The site on L-threonylcarbamoyladenylate synthase posed a problem of mixed chemistry: a short helix offered a tryptophan, two glutamates and an arginine, and the surrounding loops and strands added more acidic groups. A binder had to cover nonpolar surface without leaving buried charges unpaired. All structures and binding effects described here were predicted by computation, and none was measured in a laboratory.

Target sequence: MAKYFDVHPDNPQPRTIGAVADSIRNGALVAYPTDSCYALGTRLGSRDGISRIRAIRDLDDRHHFTLMCQNFAQLGQLVHIDNDVFRAVKAATPGAYTFILPATKEVPRQLLHPKKKTVGVRIPDHVVTQALLAELGEPLLSSTLLLPDEAEPLTQGWEIKERLDHQVDAVLDSGECGTEPTTVVDFSSGEPEIVRRGAGDTSRFE

Starting nanobody (VHH): QVQLVESGGGLVQAEGSLRLSCLVSGDLFSIAILGWYRQAPGKQREFVARIYPRGIIEYADSVRGRFTISKDNSKKTLYLQMGSLQPEDTAVYYCRLLTRNEYWGQGTQVTVSS

Predicted structure:
């Protein structure tokens, strides 16, 4: 049975955030809010969590996960980024963007693009999720919560709880999320390439 | 405040049909999971059908193909169309509304005679 955590959207309760972070440290799979859609998250080393996400979303083993980062310090340890790309990413973050960049050795091999050795990274603009990332102290392995037989993501925590009660360990609810996934920008060549047009404004990368 | 009022129950012969309604007061109808549950004498309450805010529907295996759940957002009313009724469907039927909190109606009796 998934635990349901009701978190104040503007003043996240430290005890609740601590409990969610502790569960993640112990390998829990958590549904959590973002500035775009709800997402599924687990700790970076959880092969069980990865397998469960793939099962929930009906994904093959070629799916690329996203590393959800609190700040540039965490992001900078995960990816190689030159000054021009850094300025572009900084101008767009926090926000509803996923950036594909060459990975450093800090990224577990199973999360890398098999040929390009790239990874997706994101710094979310969400008060509660930022509090969770700060408490966790490390990046969160993440994937958009989109069910395979749905046209759009679920937007309410109680829908997720009812639908995934036996498939996730916790649901963190701080209010409604949108249905539009992140905008994905690939910087692996050094130039921006818009891979997916989503919630993040694309005009700055065109 | 949220109130749920069921109606449409009654006595019906086997193979008959019945339509239950649940009128919902308050502002939660459009964002809630709405559902029907039933409780036969001496048994625990069991899931019958539910409908999610954006229209996904789930049925218990025992009623799939015989019952149809639907809703009318403008009337704030949840429906259960019950067909091919059998004596085993005899129960008190409850309307449920789920958001952060769970709300139940008082129930309506459905009795299926052989």
């Amino acid at each position: 049975m998934a635990k349901y955590f009701d978190v104040h959207p503007d003043n996240p309760q430290p005890r609740t955030i601590g409990a969610v972070a502790d569960s993640i440290r112990n390998g829990a799979l958590v549904a959590y809010p973002t500035d775009s859609c709800y997402a599924l998250g687990t700790r970076l080393g959880s092969r069980d969590g990865i397998s469960r996400i793939r099962a929930i979303r009906d994904l093959d083993d070629r799916h690329h996960f996203t590393l959800m980062c609190q700040n540039f310090a965490q992001l900078g340890q995960l990816v190689h980024i030159d000054n021009d790309v850094f300025r572009a990413v900084k101008a767009a973050t926090p926000g509803a963007y996923t950036f594909i960049l060459p990975a450093t050795k800090e990224v577990p091999r199973q999360l890398l693009h098999p040929k390009k050795k790239t990874v997706g990274v994101r710094i979310p603009d969400h008060v509660v999720t930022q509090a969770l990332l700060a408490e966790l102290g490390e990046p969160l392995l993440s994937s958009t919560l989109l069910l395979p037989d749905e046209a759009e993501p679920l937007t309410q925590g109680w829908e997720i709880k009812e639908r995934l009660d036996h498939q996730v360990d916790a649901v963190l609810d701080s209010g409604e999320c949108g249905t539009e996934p992140t905008t994905v920008v690939d910087f692996s060549s050094g130039e921006p390439e818009i891979v997916r047009r989503g919630a993040g404004d694309t005009s700055r990368f065109e | 405040q949220v109130q749920l009022v069921e109606s449409g129950g009654g006595l019906v012969q086997a193979e008959g049909s019945l339509r239950l309604s649940c009128l919902v007061s308050g502002d939660l109808f459009s964002i809630a999971i709405l559902g029907w549950y039933r409780q036969a004498p001496g048994k625990q309450r069991e899931f019958v059908a539910r409908i999610y805010p954006r229209g996904i529907i789930e049925y218990a295996d025992s009623v799939r193909g015989r019952f149809t759940i639907s809703k009318d957002n403008s009337k704030k009313t949840l429906y259960l169309q019950m067909g091919s009724l059998q004596p085993e469907d005899t129960a008190v039927y409850y309307c449920r509304l789920l958001t952060r909190n769970e709300y139940w109606g008082q129930g309506t009796q459905v009795t299926v005679s052989s």

Numbering runs sequentially along each chain, without an antibody numbering scheme. Each variant was made from and compared with the parent, the best design up to that point. Substituted residues are always the binder's, and the partners they touch are the target's.

## Variant 1

Ile31→Ser + Ala32→Phe + Thr99→Met changed the CDR1 and CDR3 residues around target Trp158. Ile31 had rested on it and made a backbone hydrogen bond to it, Thr99 had also lain against it, and Ala32 had only grazed it. The variant ranked far worse and gave no reliable pose. The larger Phe and Met may have crowded the tryptophan, but the three effects could not be separated.

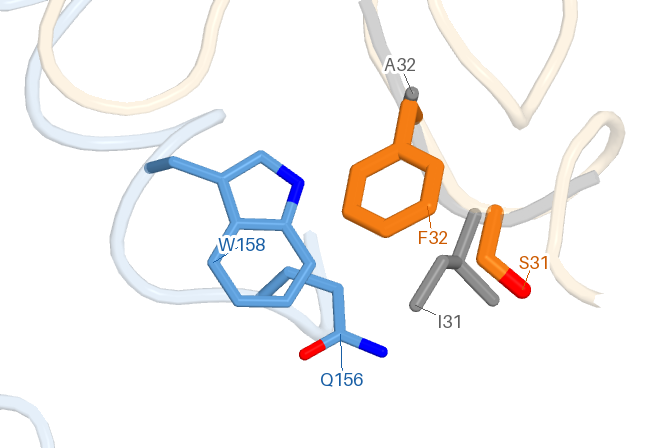
Ile31→Ser and Ala32→Phe on the parent's pose near Gln156 and Trp158, with old side chains gray, new ones orange and target residues blue. Throughout, dashed lines are the polar contacts of just the one model drawn; some don't hold up in repeat predictions, and the text doesn't count them.

## Variant 2

Ile56→Val removed one carbon from a CDR2 side chain that lay against target Glu150. It came out ahead in the prediction and became the parent. Val56 only brushed Asp149, Glu150 and Arg163, and binder Ile31 lost its hold on Trp158, so the contacts did not explain the gain.

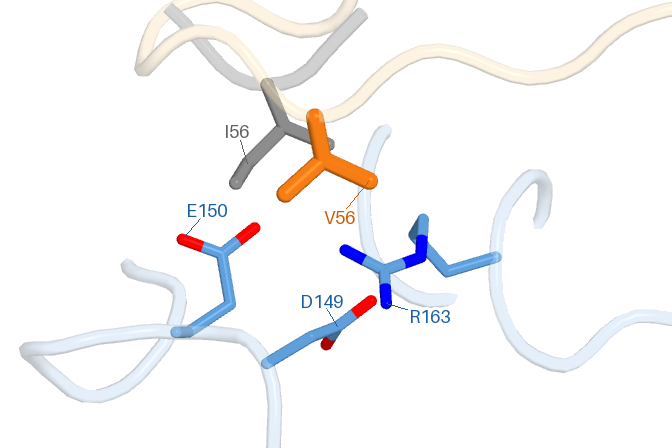
Ile56→Val beside target Asp149, Glu150 and Arg163.

## Variant 3

Arg50→Gly + Leu98→Ile + Arg100→His altered CDR2 and CDR3. Arg50 had formed a salt bridge with target Glu162, which Leu98 also touched, while Arg100 had paired with Asp6 and Asp173 and leaned on Trp158. Predicted binding was far worse, with no dependable pose. Losing two positive charges at an acidic site was a likely cause, since histidine is shorter than arginine and mostly neutral.

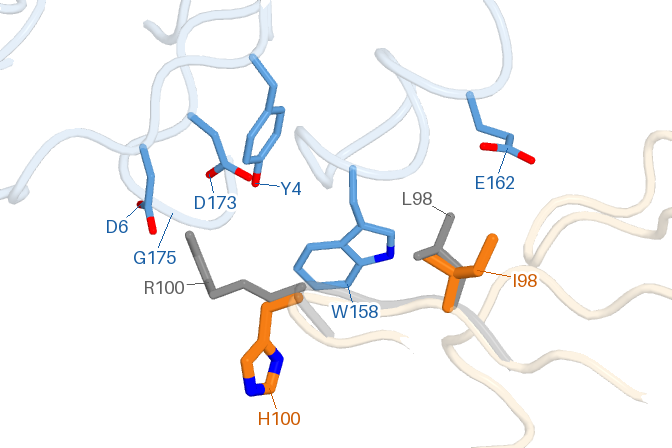
Arg100→His and Leu98→Ile on the parent's pose, with target Asp6, Trp158, Glu162 and Asp173.

## Variant 4

Ile31→Val + Ile33→Ala + Thr99→Ser shortened three side chains facing the helix. Ile33 had spanned target Trp158, Glu159 and Glu162, Thr99 had met Trp158, and Ile31 had just reached it. This was a much poorer predicted binder, and its position on the target was uncertain. Together the truncations probably removed too much nonpolar cover from the helix.

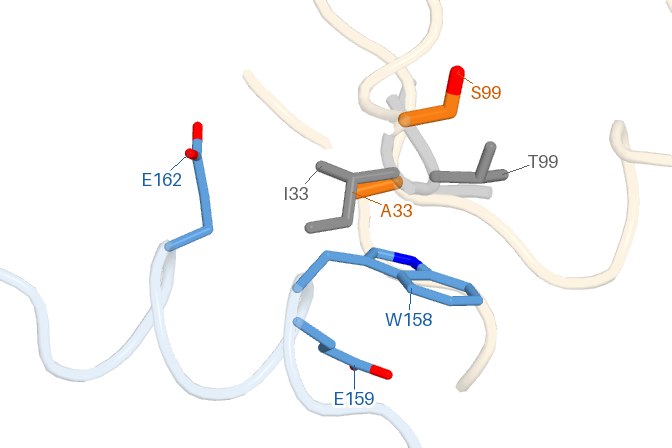
Ile33→Ala and Thr99→Ser on the parent's pose, facing target Trp158, Glu159 and Glu162.

## Variant 5

Ala32→Gly + Ile33→Val + Val56→Ile trimmed CDR1 and restored the original residue 56. Ala32 had no stable partner, Ile33 had covered target Trp158, Glu159 and Glu162, and Val56 had skimmed Asp149, Glu150 and Arg163. The variant ranked better and was carried forward.

Gly32 lightly touched Trp158, Val33 kept Glu159, and Ile56 returned to Glu150. Binder Ile31 regained its packing and hydrogen bond with Trp158, and binder Arg54 reached Thr179. A slimmer, more flexible CDR1 may have settled more easily against the helix, though no single substitution could be credited.

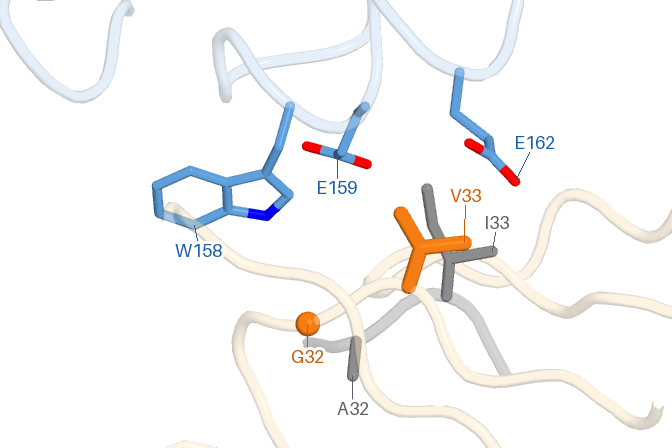
Ile33→Val and Ala32→Gly beside target Trp158, Glu159 and Glu162.

## Variant 6

In Gly32→Ala + Ile56→Val + Glu58→Asp, the old residues had respectively grazed target Trp158, rested on Glu150 and formed a salt bridge with Arg163. The result was inferior by the score. Ala32 and Val56 made only faint contacts, Asp58 had no lasting partner, and binder Arg54 left Thr179. Aspartate appeared too short to reach Arg163, but the cost could also have come from the other substitutions.

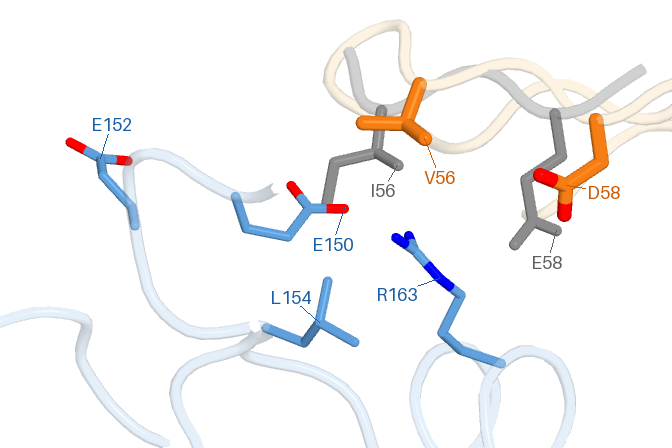
Ile56→Val and Glu58→Asp near target Glu150, Glu152, Leu154 and Arg163.

## Variant 7

Leu28→Ile + Pro53→Lys + Thr99→Ser touched all three CDRs. Leu28 had no steady partner, Pro53 had sat against target Glu159, and Thr99 against Trp158. The variant fell far behind in the prediction. Yet Lys53 gained a backbone hydrogen bond to Glu159 and a salt bridge with Glu176, Ser99 still met Trp158, and Ile28 remained out of contact. These contacts left the loss unexplained; an added salt bridge did not guarantee a better design.

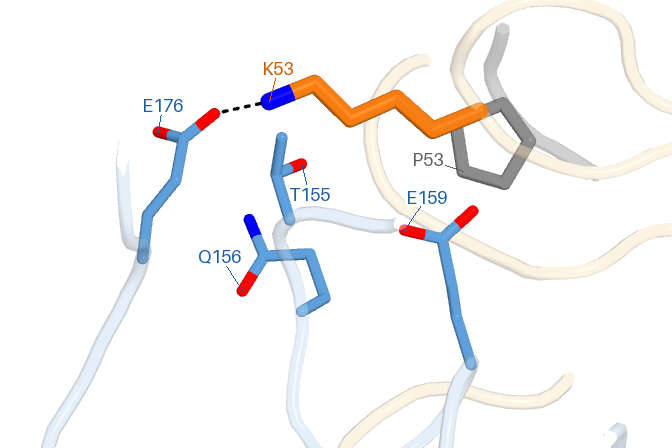
Pro53→Lys among target Thr155, Gln156, Glu159 and Glu176.

## Variant 8

Tyr52→Lys + Arg54→Thr + Leu98→Lys redistributed positive charge. Tyr52 had lain across target Glu159, Glu162 and Arg163, Arg54 had paired with Glu152 and touched Thr179, and Leu98 had rested on Glu162. The variant ranked much worse, and no trustworthy pose emerged. Despite the extra net positive charge, flexible lysines probably could not replace the shaped surfaces of a ring and a leucine, and threonine could not form the salt bridge.

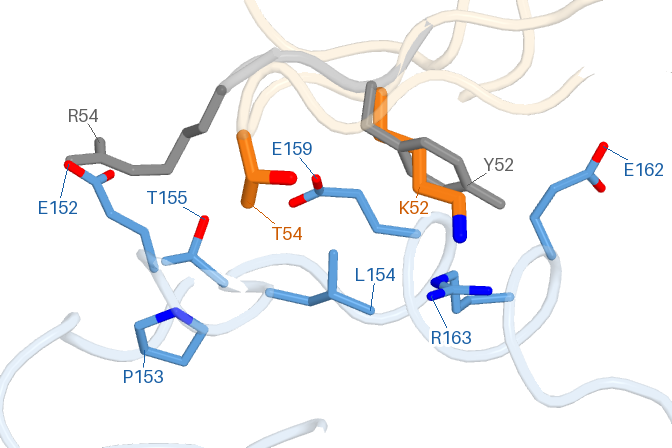
Tyr52→Lys and Arg54→Thr on the parent's pose, with target Glu152, Glu159, Glu162 and Arg163.

## Variant 9

Ile56→Val again shortened the residue lying on target Glu150, this time with Gly32 and Val33 present. The ranking was essentially unchanged, and the parent was kept.

Val56 skimmed Glu150 and Arg163. Binder Arg54 traded its Glu152 salt bridge and Thr179 contact for a salt bridge with Glu150 and hydrogen bonds to the backbone of Glu152 and Pro153, which may have compensated. Binder Glu58 lost its salt bridge with Arg163 at no net cost. The tie suggested that variant 5 owed its gain to the CDR1 pair, and that the earlier benefit of Val56 depended on context.

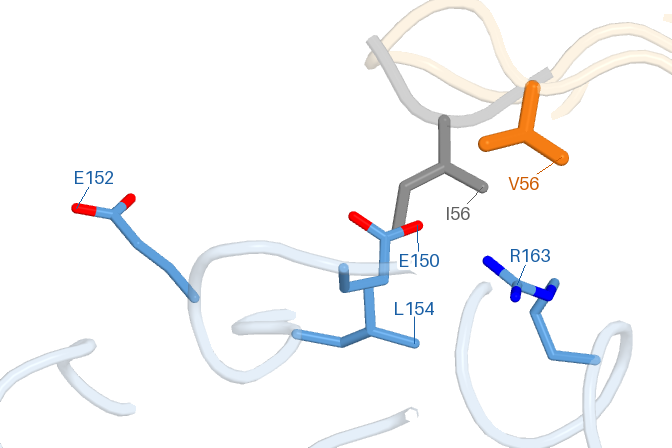
Ile56→Val near target Glu150, Glu152, Leu154 and Arg163.

## Variant 10

Arg54→Gln + Glu58→Ile + Thr99→Asp replaced the partners of target Glu152 and Thr179, of Arg163, and of Trp158, respectively. The variant was predicted to bind far worse and could not be placed reliably. It removed two ion pairs and brought a negative charge to an already acidic site, a plausible combined cause.

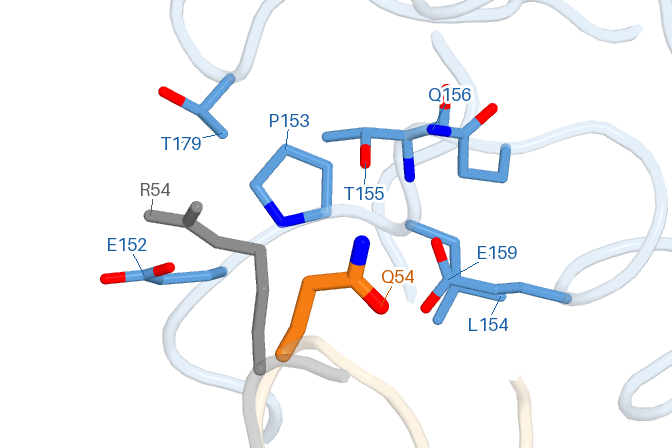
Arg54→Gln on the parent's pose, near target Glu152, Pro153 and Thr179.

## Variant 11

Tyr52→Trp + Leu98→Gln + Arg100→Leu changed the ring over target Glu159, Glu162 and Arg163, the leucine on Glu162, and the arginine joining Asp6, Asp173 and Trp158. It proved far inferior by the score, without a credible pose. Leucine could not pair with the aspartates, and the larger ring or the polar glutamine may have added to the penalty.

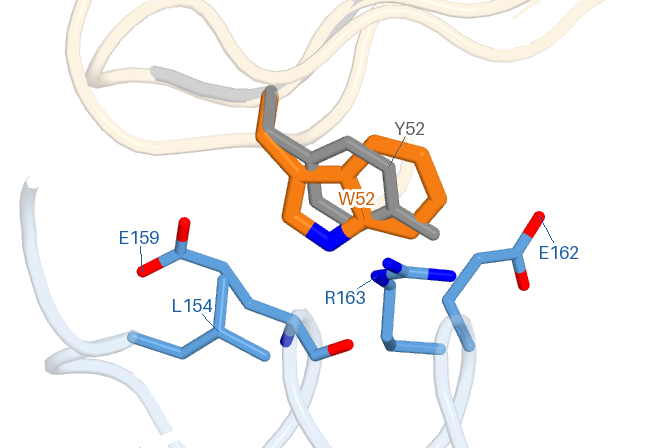
Tyr52→Trp on the parent's pose, facing target Leu154, Glu159, Glu162 and Arg163.

## Variant 12

Tyr52→Phe + Ile56→Tyr + Arg100→His put new rings at three positions. Tyr52 had covered target Glu159, Glu162 and Arg163, Ile56 had met Glu150, and Arg100 had engaged Asp6, Asp173 and Trp158. The variant ranked far worse. The binder shifted, none of the new residues held a stable contact, and binder Arg54 lost Thr179. Removal of the arginine's charge may have released the original pose, although the lost hydroxyl at 52 and added bulk at 56 were also candidates.

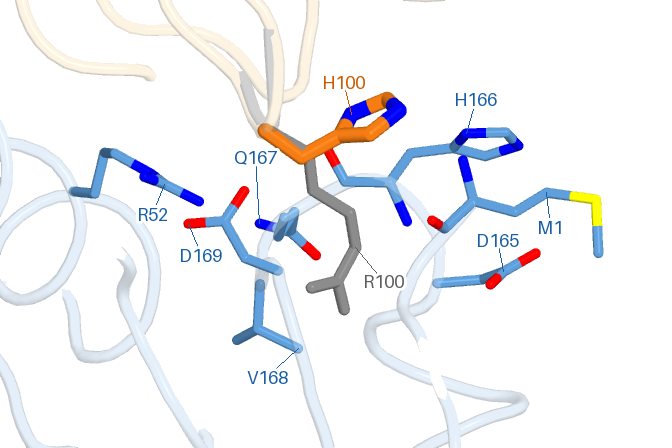
Arg100→His with the parent laid onto the variant's pose, near target Met1, Arg52 and Asp165 through Asp169.

## Variant 13

Leu98→Ala shortened the CDR3 side chain resting on target Glu162. It was a poorer predicted binder. Ala98 only brushed Trp158 and Glu162. Binder Val33 picked up Glu162, but binder Arg50 no longer packed against that residue and Arg54 lost Thr179. Leucine's bulk probably filled the space beside the glutamate and supported the surrounding contacts.

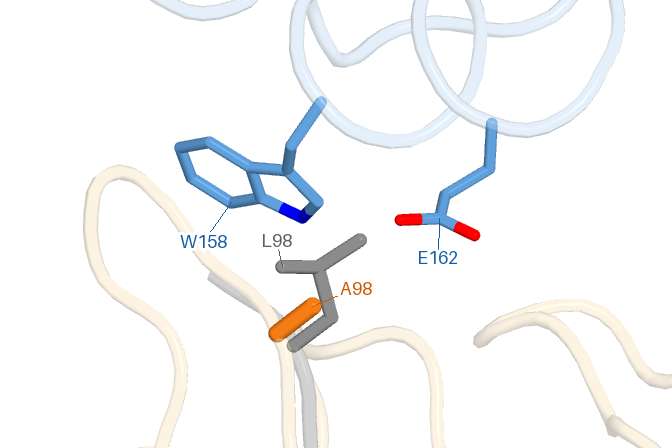
Leu98→Ala beside target Trp158 and Glu162.

## Variant 14

Pro53→Leu + Thr99→Asn changed the CDR2 residue on target Glu159 and the CDR3 residue on Trp158. The variant was predicted to bind better and became the parent.

Leu53 lay against both Trp158 and Glu159 and made a backbone hydrogen bond to Glu159, while Asn99 kept the Trp158 contact. Binder Val33 reached Trp158 and Tyr52 reached Leu154, although Ile31 let go of Trp158. Replacing proline frees a backbone NH, and leucine adds nonpolar reach, which could explain the gain. Neither substitution was tested alone, however.

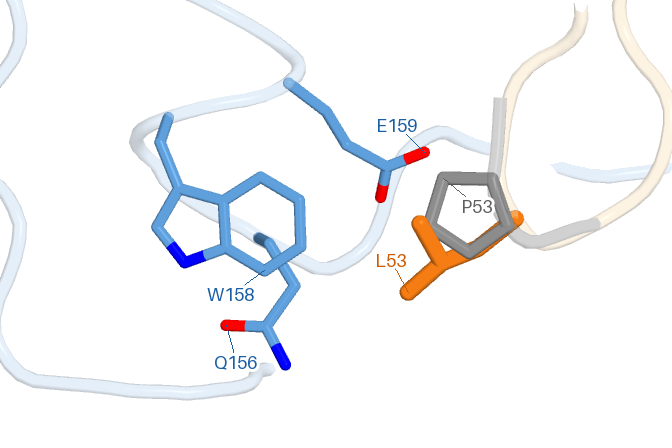
Pro53→Leu beside target Gln156, Trp158 and Glu159.

## Variant 15

Tyr52→Asp + Leu53→Lys placed opposite charges in CDR2. Tyr52 had covered target Leu154, Glu159, Glu162 and Arg163, and Leu53 had touched Trp158 and Glu159, hydrogen-bonding to the latter through its backbone. The variant came out far behind in the prediction, with its pose unresolved. Both packing surfaces had been replaced, and an aspartate near two glutamates was probably repelled.

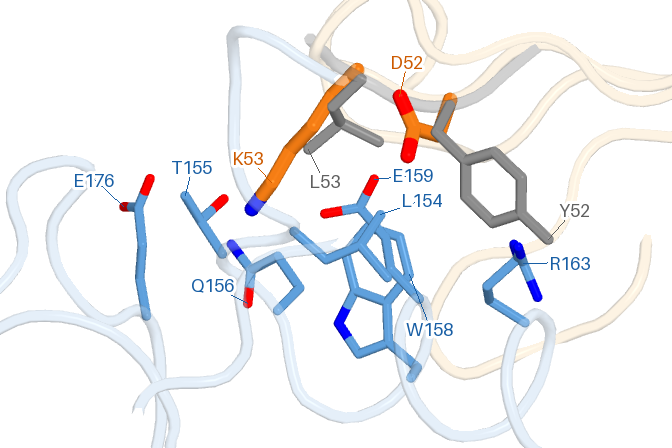
Tyr52→Asp and Leu53→Lys on the parent's pose, with target Leu154, Trp158, Glu159 and Arg163.

## Variant 16

Leu53→Arg put a positive charge in place of the residue that met target Trp158 and Glu159 and hydrogen-bonded to Glu159. It ranked worse. Arg53 only grazed Glu159, without the hydrogen bond, and binder Tyr52 lost Leu154. Binder Arg54 gave up packing on Glu152 and Thr179 for a salt bridge with Glu150 and hydrogen bonds to the backbone of Glu152 and Pro153. Position 53 apparently gained more from nonpolar fit than from charge, even beside a glutamate.

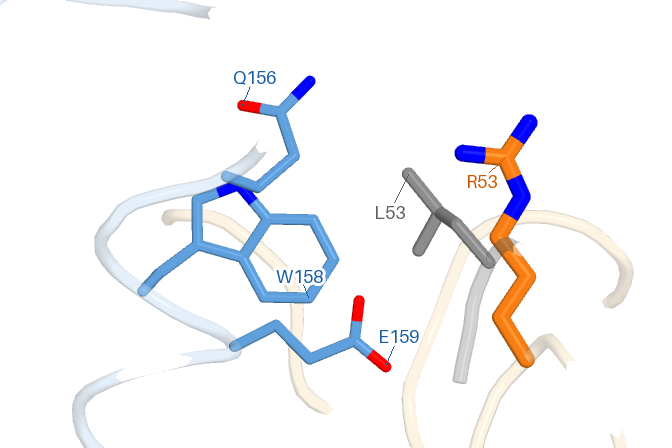
Leu53→Arg beside target Gln156, Trp158 and Glu159.

## Variant 17

Asn99→Phe + Arg100→Phe made two CDR3 residues aromatic. Both had touched target Trp158, and Arg100 had also formed salt bridges with Asp6 and Asp173. Predicted binding was much worse, and no convincing pose was found. Any stacking on the tryptophan presumably failed to make up for the lost ion pairs, and two rings may not have fitted.

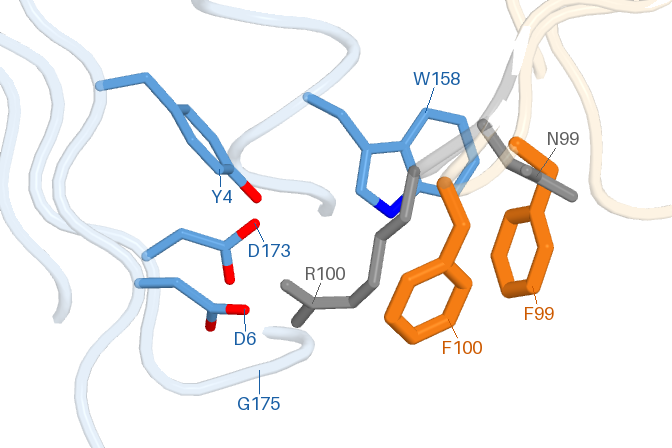
Arg100→Phe and Asn99→Phe on the parent's pose, near target Asp6, Trp158 and Asp173.

## The resulting design

The best design was variant 14, which differed from the start by Ala32→Gly + Ile33→Val + Pro53→Leu + Thr99→Asn. It ranked far better than the starting nanobody, and its interface was predicted with confidence.

Final sequence: QVQLVESGGGLVQAEGSLRLSCLVSGDLFSIGVLGWYRQAPGKQREFVARIYLRGIIEYADSVRGRFTISKDNSKKTLYLQMGSLQPEDTAVYYCRLLNRNEYWGQGTQVTVSS

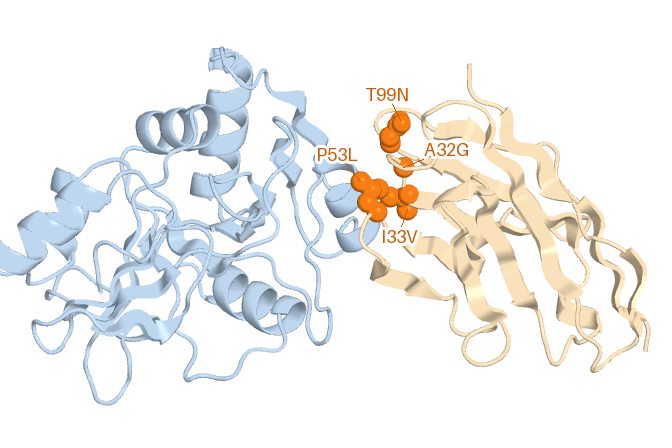
The final complex, with the target pale blue, the binder pale orange and side chains that differ from the start as orange spheres.

## What the target wants

The predictions favored close packing on the target's helix by medium-sized side chains. Binder Val33 and Leu53 covered Trp158 and Glu159, Asn99 adjoined Trp158, and Leu98 lay against Glu162, with Tyr52 stretching from Leu154 to Arg163. Single substitutions supported leucine over arginine at 53 and over alanine at 98. Gly32 was favored in combination with Val33, while position 56 accepted isoleucine or valine.

Around this core, the favored designs matched the target's acids with binder arginines: Arg50 and Arg96 on Glu162, Arg54 on Glu152, and Arg100 on Asp6 and Asp173. Binder Tyr37, in the framework, also hydrogen-bonded to Glu162, and binder Glu58 paired with Arg163, though that salt bridge seemed less essential. Every variant that replaced Arg50, Tyr52, Arg54 or Arg100 ranked far worse, but always with other substitutions present, so their individual importance remained an inference. Tyr37 and Arg96 were never varied.

The predictions argued against removing those arginines, introducing charge at the packing positions 52, 53, 98 and 99, crowding Trp158 with large rings, and shortening several of its neighbors at once.